Antibody Fv variants against a HicA family toxin

The target is an addiction module toxin of the HicA family: MRLPRDVNGEEAVRALLRLGFSDLRQTGSHRIMRKEGRTVVVPMHRPIKPGTLKGLIEQSGVSLDDFLREL

The starting Fv, numbered sequentially along each chain: VH: EVQLVQSGAEVKKPGASVKVSCKASGYTFTDDNIHWVRQAPGQGLEWIGGISPYYDSPIYRRKFQGRVTMTADTSTSTVYMELSSLRSEDTAVYYCARFHGNAFDYWGQGTLVTVSS VL: DVQVTQSPSSLSASVGDRVTITCRSSQSVEEILGKTLLSWYLHKPGKAPQLLIYEASNRASGVPDRFSGSGSGTDFTLTISSLQPEDFATYYCMQDGGDNVTFGQGTKVEIK

Here is the predicted structure of the unmutated complex.
């Protein structure tokens, strides 16, 4: 599957919430999310740059397919 | 000016529930999380949990998991905390606080909840 | 769970005294985006807590510069350089681990 190009920070946060992450806080333009010791930093951009999106999905330990399914 | 205004004092019997409200004004309600902190008589501050109003997404301290529910109503800019199965040790002043800038920068006036038979 | 211990639990001081309160965390306090998630609060009976210091060392808006915070890792200090009559209160540090927010037990500063 290809990385989507128009994912906003808010959509990424909602996908991670559906995948069981907790929304801990917002620090500046970033949202800090955590699940079972994994911390993911989501930039609240509209959109997130594709390379940054790939990086945060990798940080989450969630497969790309599972992330895309929850968008 | 940021304000958090809480509902009035409550007296409850053991086993009951209490629902405390916290109405926010002076900022965009959905931008910042609101947390709940209590202080029992003669005790220090104890964190209960918090909620993201934009996502309606709560986080609870493990001690309170299963007894506490936090909700947000964006139409009234109000957060609620409901604590169930009350015991005498739940007697405390309950504060809501805005989490902004990595700290609790604005606090509600507090709500005294008294649990007694 | 992260435990946070303040020292001393109480102290007696006079107006004009220098007061130092320490806060020790059982684990290194979380650092996110280069910011140490430790804060200090002042609390008087019948009033809401008031933020004094955020991110270990930054003074909150409107807080007098006699208040300063320092430290990193597990050890943190709040200093009041010259105690004023309005400073007699209980002081709390707080570490923020997100899903594990912990206050110290408090330090009561009383009139000598």
């Amino acid at each position: 599957m290809r990385l989507p190009r128009d994912v906003n920070g808010e959509e990424a946060v909602r996908a991670l919430l559906r995948l069981g992450f907790s929304d801990l806080r917002q620090t500046g333009s970033h949202r800090i999310m955590r699940k079972e010791g994994r911390t993911v930093v989501v930039p609240m951009h509209r959109p997130i740059k594709p390379g940054t999106l790939k990086g945060l999905i990798e940080q989450s330990g969630v497969s790309l397919d599972d992330f895309l399914r929850e968008l | 000016e940021v304000q958090l205004v809480q509902s009035g004092a409550e007296v409850k019997k053991p086993g009951a529930s209490v629902k405390v409200s916290c109405k926010a004004s002076g900022y965009t309600f959905t931008d910042d999380n609101i947390h709940w902190v209590r202080q029992a008589p003669g005790q220090g501050l104890e964190w209960i949990g918090g909620i993201s109003p934009y996502y309606d997404s709560p986080i609870y301290r493990r001690k309170f998991q299963g007894r506490v529910t936090m909700t947000a109503d964006t139409s009234t800019s109000t957060v609620y905390m409901e604590l169930s199965s009350l015991r005498s040790e739940d007697t405390a002043v309950y504060y809501c606080a805005r989490f902004h800038g990595n700290a609790f920068d604005y606090w509600g006036q507090g709500t005294l909840v008294t649990v007694s038979s | 769970d992260v435990q946070v211990t303040q020292s001393p639990s109480s102290l007696s001081a006079s107006v004009g005294d220098r007061v130092t309160i320490t806060c020790r965390s059982s684990q290194s306090v979380e650092e996110i985006l280069g910011k140490t998630l430790l804060s200090w609060y002042l609390h008087k009976p019948g009033k809401a807590p008031q933020l004094l210091i955020y991110e270990a060392s930054n003074r909150a808006s409107g807080v007098p510069d006699r208040f300063s915070g320092s430290g990193s890792g597990t050890d943190f200090t709040l200093t009041i350089s010259s105690l004023q009559p309005e400073d007699f209160a209980t002081y709390y540090c707080m570490q923020d681990g997100g899903d594990n927010v912990t206050f110290g037990q408090g330090t009561k500063v009383e009139i000598k």

All structures and binding effects here are computed, not measured, and may be mistaken.

1. What happens with tryptophan in place of heavy-chain Asn33 and methionine in place of heavy-chain Tyr55? Asn33 hydrogen-bonds to target Arg31, and Tyr55 lies against target Val13, Arg14, Leu17 and Arg31. Result: the variant ranks worse, so the start remains the working design. No reliable binding pose emerges, and neither substitution can be blamed individually.

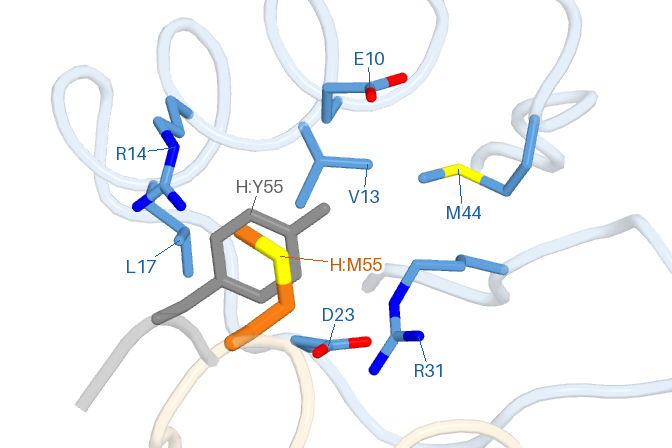
Methionine in place of heavy-chain Tyr55 near target Val13, Arg14 and Leu17, with the old side chain gray, the new one orange and target residues blue. Throughout, dashed lines are the polar contacts of just the one model drawn; some don't hold up in repeat predictions, and the text doesn't count them.

2. How does lysine fare in place of light-chain Ile32, which touches the target's own Ile32? Result: it ranks far worse, and the model cannot place the antibody with confidence. A charged side chain probably suits this nonpolar contact poorly.

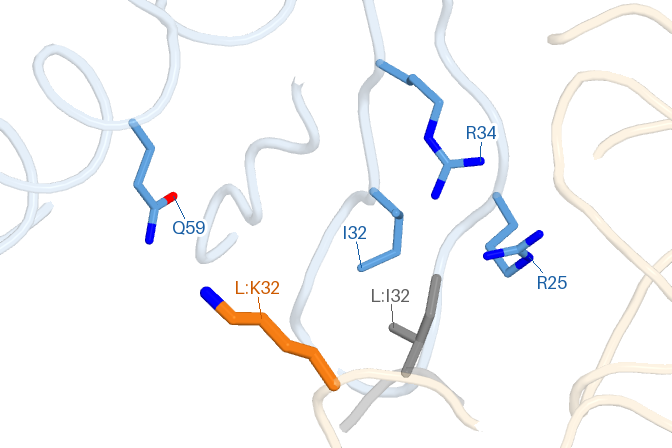
Lysine in place of light-chain Ile32, overlaid on the earlier design's pose, near target Arg25, Ile32 and Arg34.

3. What about phenylalanine in place of heavy-chain Ser57, which rests against target Leu17? Result: the variant ranks far worse. Its binding geometry is too uncertain for contacts to explain why.

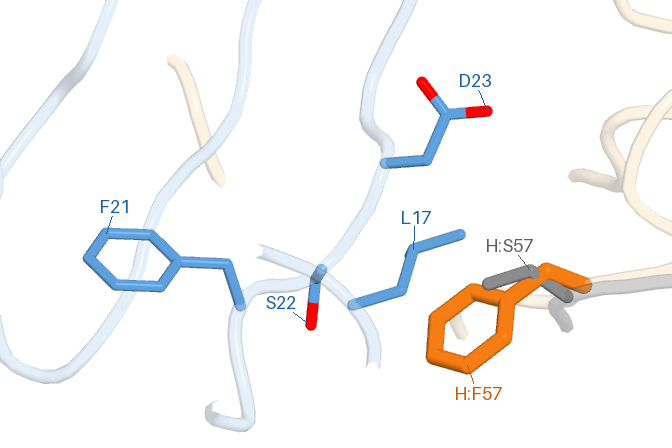
Phenylalanine in place of heavy-chain Ser57, near target Leu17, Phe21 and Ser22.

4. What follows from threonine in place of heavy-chain Asn102 and tyrosine in place of light-chain Ile32? The asparagine hydrogen-bonds to target Thr27, and the isoleucine meets target Ile32. Result: the pair ranks far worse, without a dependable pose. The tyrosine may be too bulky, but the two effects cannot be separated.

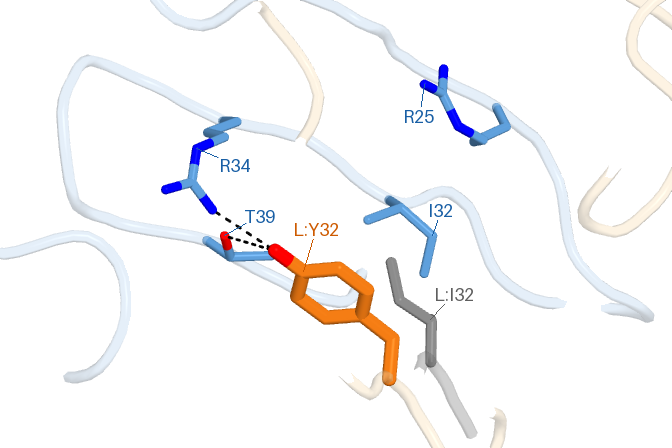
Tyrosine in place of light-chain Ile32, near target Ile32, Arg34 and Thr39.

5. What does phenylalanine do in place of heavy-chain Asn102, the hydrogen-bond partner of target Thr27? Result: it ranks about the same and is not kept. The ring lies against target Arg25 and Thr27, perhaps making up for the lost bond. Elsewhere, light-chain Glu30 gains a hydrogen bond to target Thr39, and heavy-chain Ser57 leaves target Leu17.

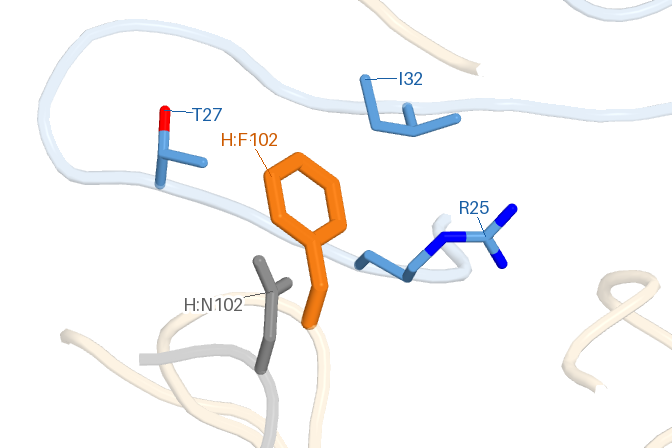
Phenylalanine in place of heavy-chain Asn102, near target Arg25 and Thr27.

6. How about glycine in place of heavy-chain Asp56, which has no lasting contact with the target? Result: the ranking is essentially unchanged, and Asp56 stays. Glycine makes no steady contact either, suggesting that this side chain matters little to the interface.

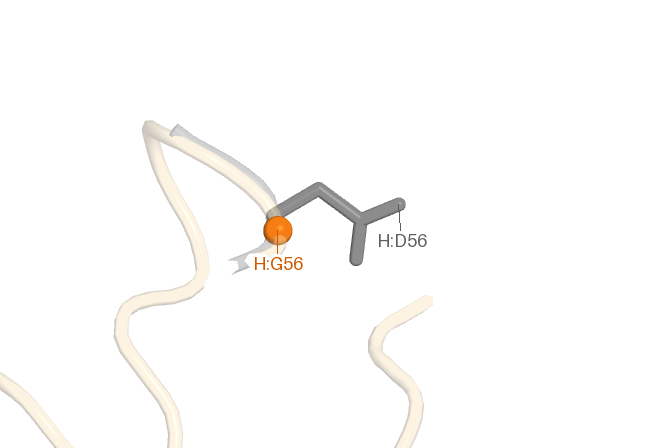
Glycine in place of heavy-chain Asp56, with no target residue close enough to draw.

7. What comes of aspartate in place of light-chain Glu30, which forms a salt bridge with target Arg34? Result: the variant ranks about level and is set aside. The shorter acid still reaches Arg34, which probably explains the tolerance. Heavy-chain Asn33 shifts its hydrogen bond from target Arg31 to the Asp23 backbone, heavy-chain Asn102 switches from target Thr27 to Arg25, and heavy-chain Ser57 loses target Leu17.

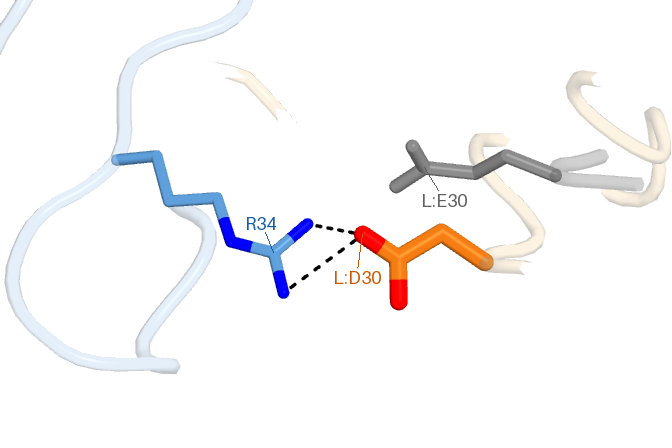
Aspartate in place of light-chain Glu30, near target Arg34.

8. How does proline compare in place of heavy-chain Tyr55, whose ring meets target Val13, Arg14, Leu17 and Arg31? Result: it ranks about the same, and Tyr55 is retained. Proline still covers Val13 and Leu17 on the target's helix, and that nonpolar contact may suffice. Target Arg31 now hydrogen-bonds to the backbone of heavy-chain Tyr54 instead of to heavy-chain Asn33.

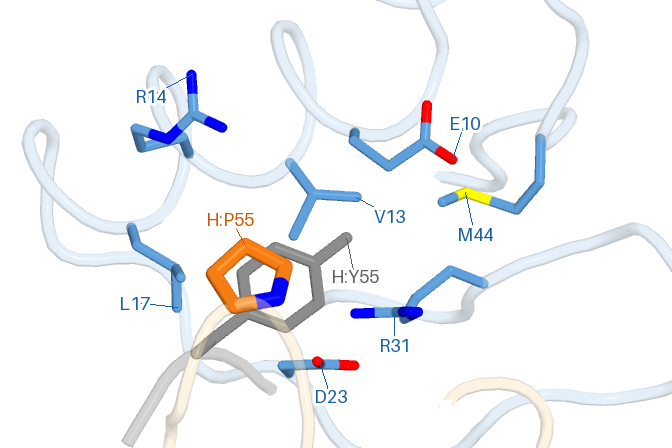
Proline in place of heavy-chain Tyr55, near target Val13, Arg14, Leu17 and Arg31.

9. What if the heavy chain has leucine in place of Tyr54 and phenylalanine in place of Ser57? The old residues touch target Glu10 and Leu17, respectively. Result: the pair ranks roughly even with the working design, which stands. Leucine only grazes target Glu10 and Arg14, while phenylalanine sits against target Leu17 and Ser22. Since Phe57 alone ranks far worse, the smaller residue at 54 may help the loop accommodate it.

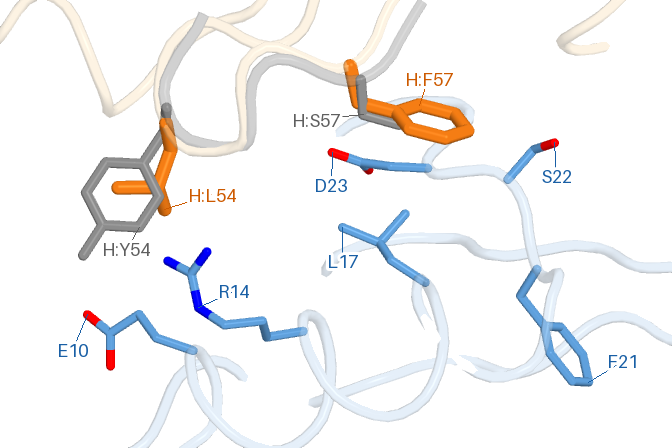
Leucine and phenylalanine in place of heavy-chain Tyr54 and Ser57, near target Glu10, Arg14, Leu17 and Ser22.

10. What if the light chain has alanine in place of Ile32 and tryptophan in place of Leu33? The isoleucine contacts target Ile32, and the leucine target Thr27 and His30. Result: this ranks far worse, and no trustworthy arrangement of the complex is found. Lost packing, crowding by tryptophan, or both could be responsible.

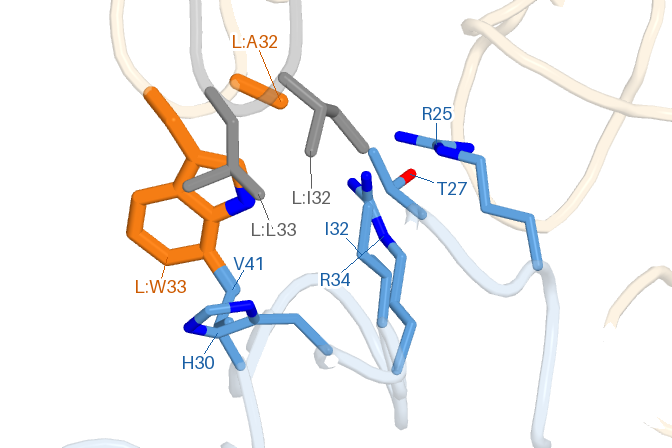
Alanine and tryptophan in place of light-chain Ile32 and Leu33, near target Thr27, His30 and Ile32.

11. What is the effect of valine in place of heavy-chain Ile59, which leans on target Ser22 and Leu24? Result: it ranks much the same, so Ile59 stays. Valine keeps only the Leu24 contact, apparently enough for this position, and heavy-chain Asn102 adds packing against target Thr27.

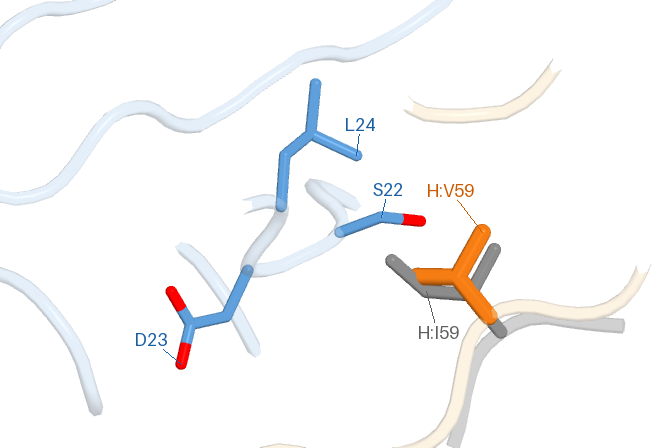
Valine in place of heavy-chain Ile59, near target Ser22 and Leu24.

12. And leucine in place of heavy-chain Asn102, which hydrogen-bonds to target Thr27? Result: the variant ranks about equal and is not carried forward. Leucine rests against Thr27, again suggesting that packing can stand in for this hydrogen bond.

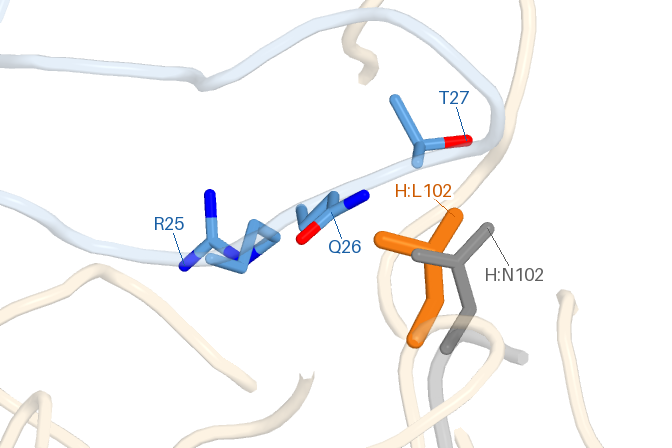
Leucine in place of heavy-chain Asn102, near target Arg25, Gln26 and Thr27.

13. What happens with asparagine in place of heavy-chain Gly101 and tyrosine in place of light-chain Val101? Neither old residue touches the target consistently. Result: the pair ranks far better, and both enter the working design. Asn101 makes no steady contact, but Tyr101 hydrogen-bonds to target Arg25. So do the light-chain Gly98 backbone and heavy-chain Asn102, which gives up target Thr27. Light-chain Leu33 gains contact with target Ile32, while heavy-chain Ile59 loses target Ser22 and Leu24. Arginine can donate several hydrogen bonds, so the fuller set of partners around Arg25 plausibly explains the gain, though neither substitution is tested alone.

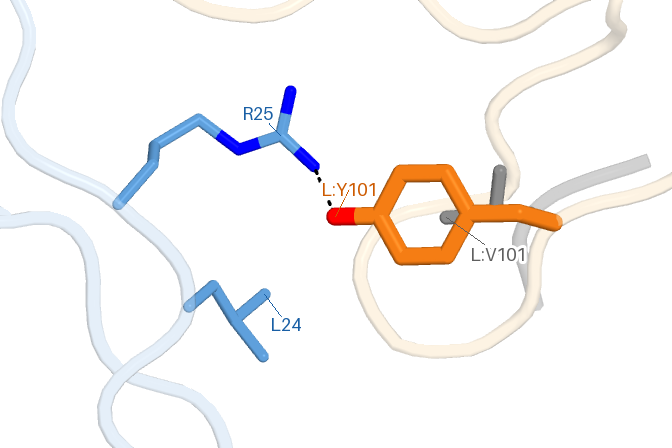
Tyrosine in place of light-chain Val101, near target Leu24 and Arg25.

14. How does tyrosine fare in place of light-chain Asp96, the salt-bridge partner of target Arg25? Result: it ranks far worse, leaving the pose uncertain. A large neutral ring probably deprives Arg25 of its countercharge and may crowd it too.

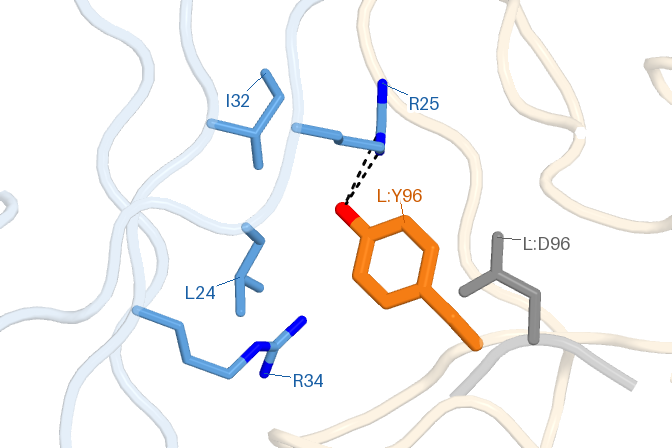
Tyrosine in place of light-chain Asp96, near target Arg25, Ile32 and Arg34.

15. What about glutamate in place of light-chain Gly97, whose backbone hydrogen-bonds to target Arg34? Result: this variant ranks better and becomes the working design. The backbone bond persists, and heavy-chain Tyr55 loses contact with target Arg31. The contacts do not explain the gain, though added negative charge may complement this arginine-rich face.

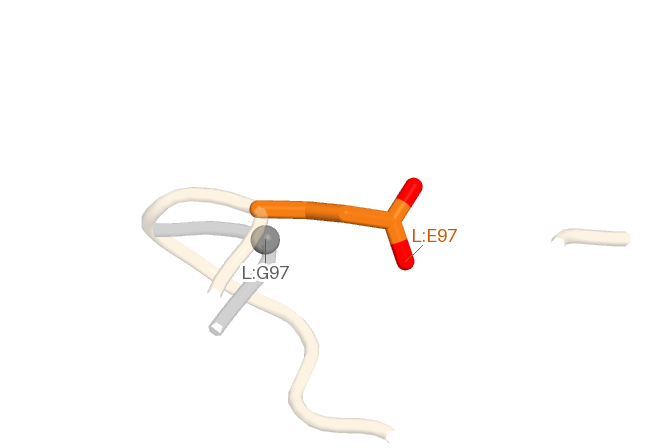
Glutamate in place of light-chain Gly97, with no target residue close enough to draw.

16. What does arginine do in place of heavy-chain Tyr54, which now both touches and hydrogen-bonds to target Glu10? Result: it ranks better and joins the working design. Arg54 forms a salt bridge with Glu10, which seems to outweigh the nearby like charge of target Arg31. Heavy-chain Tyr55 also gains a hydrogen bond to target Glu10 and contact with target Asp23.

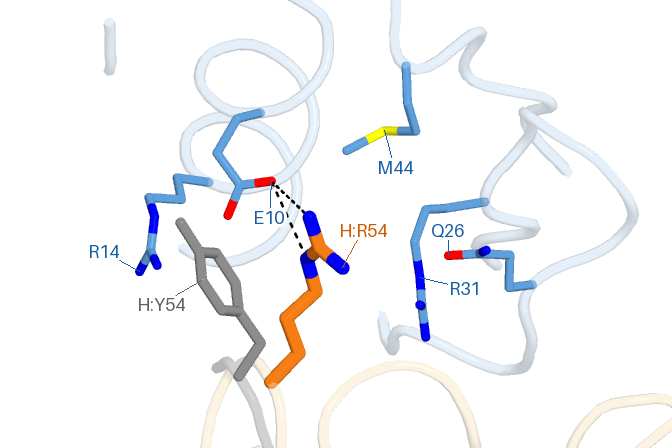
Arginine in place of heavy-chain Tyr54, near target Glu10, Arg14 and Arg31.

17. What comes of lysine in place of light-chain Tyr101, which hydrogen-bonds to target Arg25? Result: the variant ranks far worse, and Tyr101 stays. Lysine puts a positive charge beside Arg25, probably repelling it. The light-chain Gly98 backbone loses its bond to Arg25, and heavy-chain Asn33 and the heavy-chain Asp31 backbone lose theirs to target Arg31.

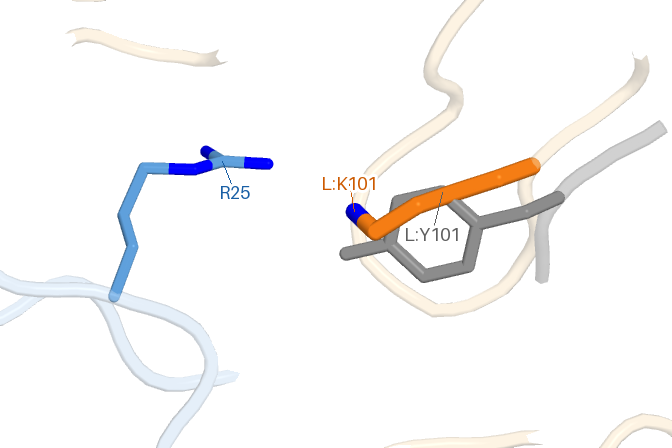
Lysine in place of light-chain Tyr101, near target Arg25.

The best design is variant 16, which carries heavy-chain Arg54 and Asn101 with light-chain Glu97 and Tyr101. It ranks far better than the start, and its interface is predicted with confidence.

Its sequence: VH: EVQLVQSGAEVKKPGASVKVSCKASGYTFTDDNIHWVRQAPGQGLEWIGGISPRYDSPIYRRKFQGRVTMTADTSTSTVYMELSSLRSEDTAVYYCARFHNNAFDYWGQGTLVTVSS VL: DVQVTQSPSSLSASVGDRVTITCRSSQSVEEILGKTLLSWYLHKPGKAPQLLIYEASNRASGVPDRFSGSGSGTDFTLTISSLQPEDFATYYCMQDEGDNYTFGQGTKVEIK

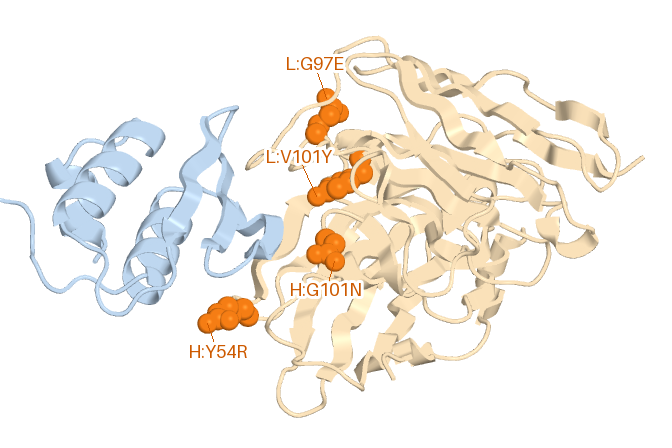
The final complex, with the target pale blue, the binder pale orange and side chains that differ from the start as orange spheres.

The predictions favor surrounding Arg25, on a target strand, with negative charge and hydrogen-bond acceptors: light-chain Asp96, Tyr101 and the Gly98 backbone, with heavy-chain Phe99 packed alongside. They also favor an acid at light-chain 97, and either acid at light-chain 30 pairs with target Arg34. Aliphatic light-chain Ile32 and Leu33 cover target Ile32, Thr27 and Val41.

On the heavy chain, the predictions favor arginine at 54 facing target Glu10, and a nonpolar surface at 55 against target Val13 and Leu17. Small polar Asn33 and Ser52 supply hydrogen bonds to target Arg31 and Asp23. Heavy-chain positions 56, 59 and 102 tolerate the single substitutions tried.

The predictions argue against putting positive charge beside target Arg25, giving up its salt bridge, or adding heavy-chain Phe57 on its own. They also argue against replacing light-chain Ile32, since every variant that does so ranks far worse.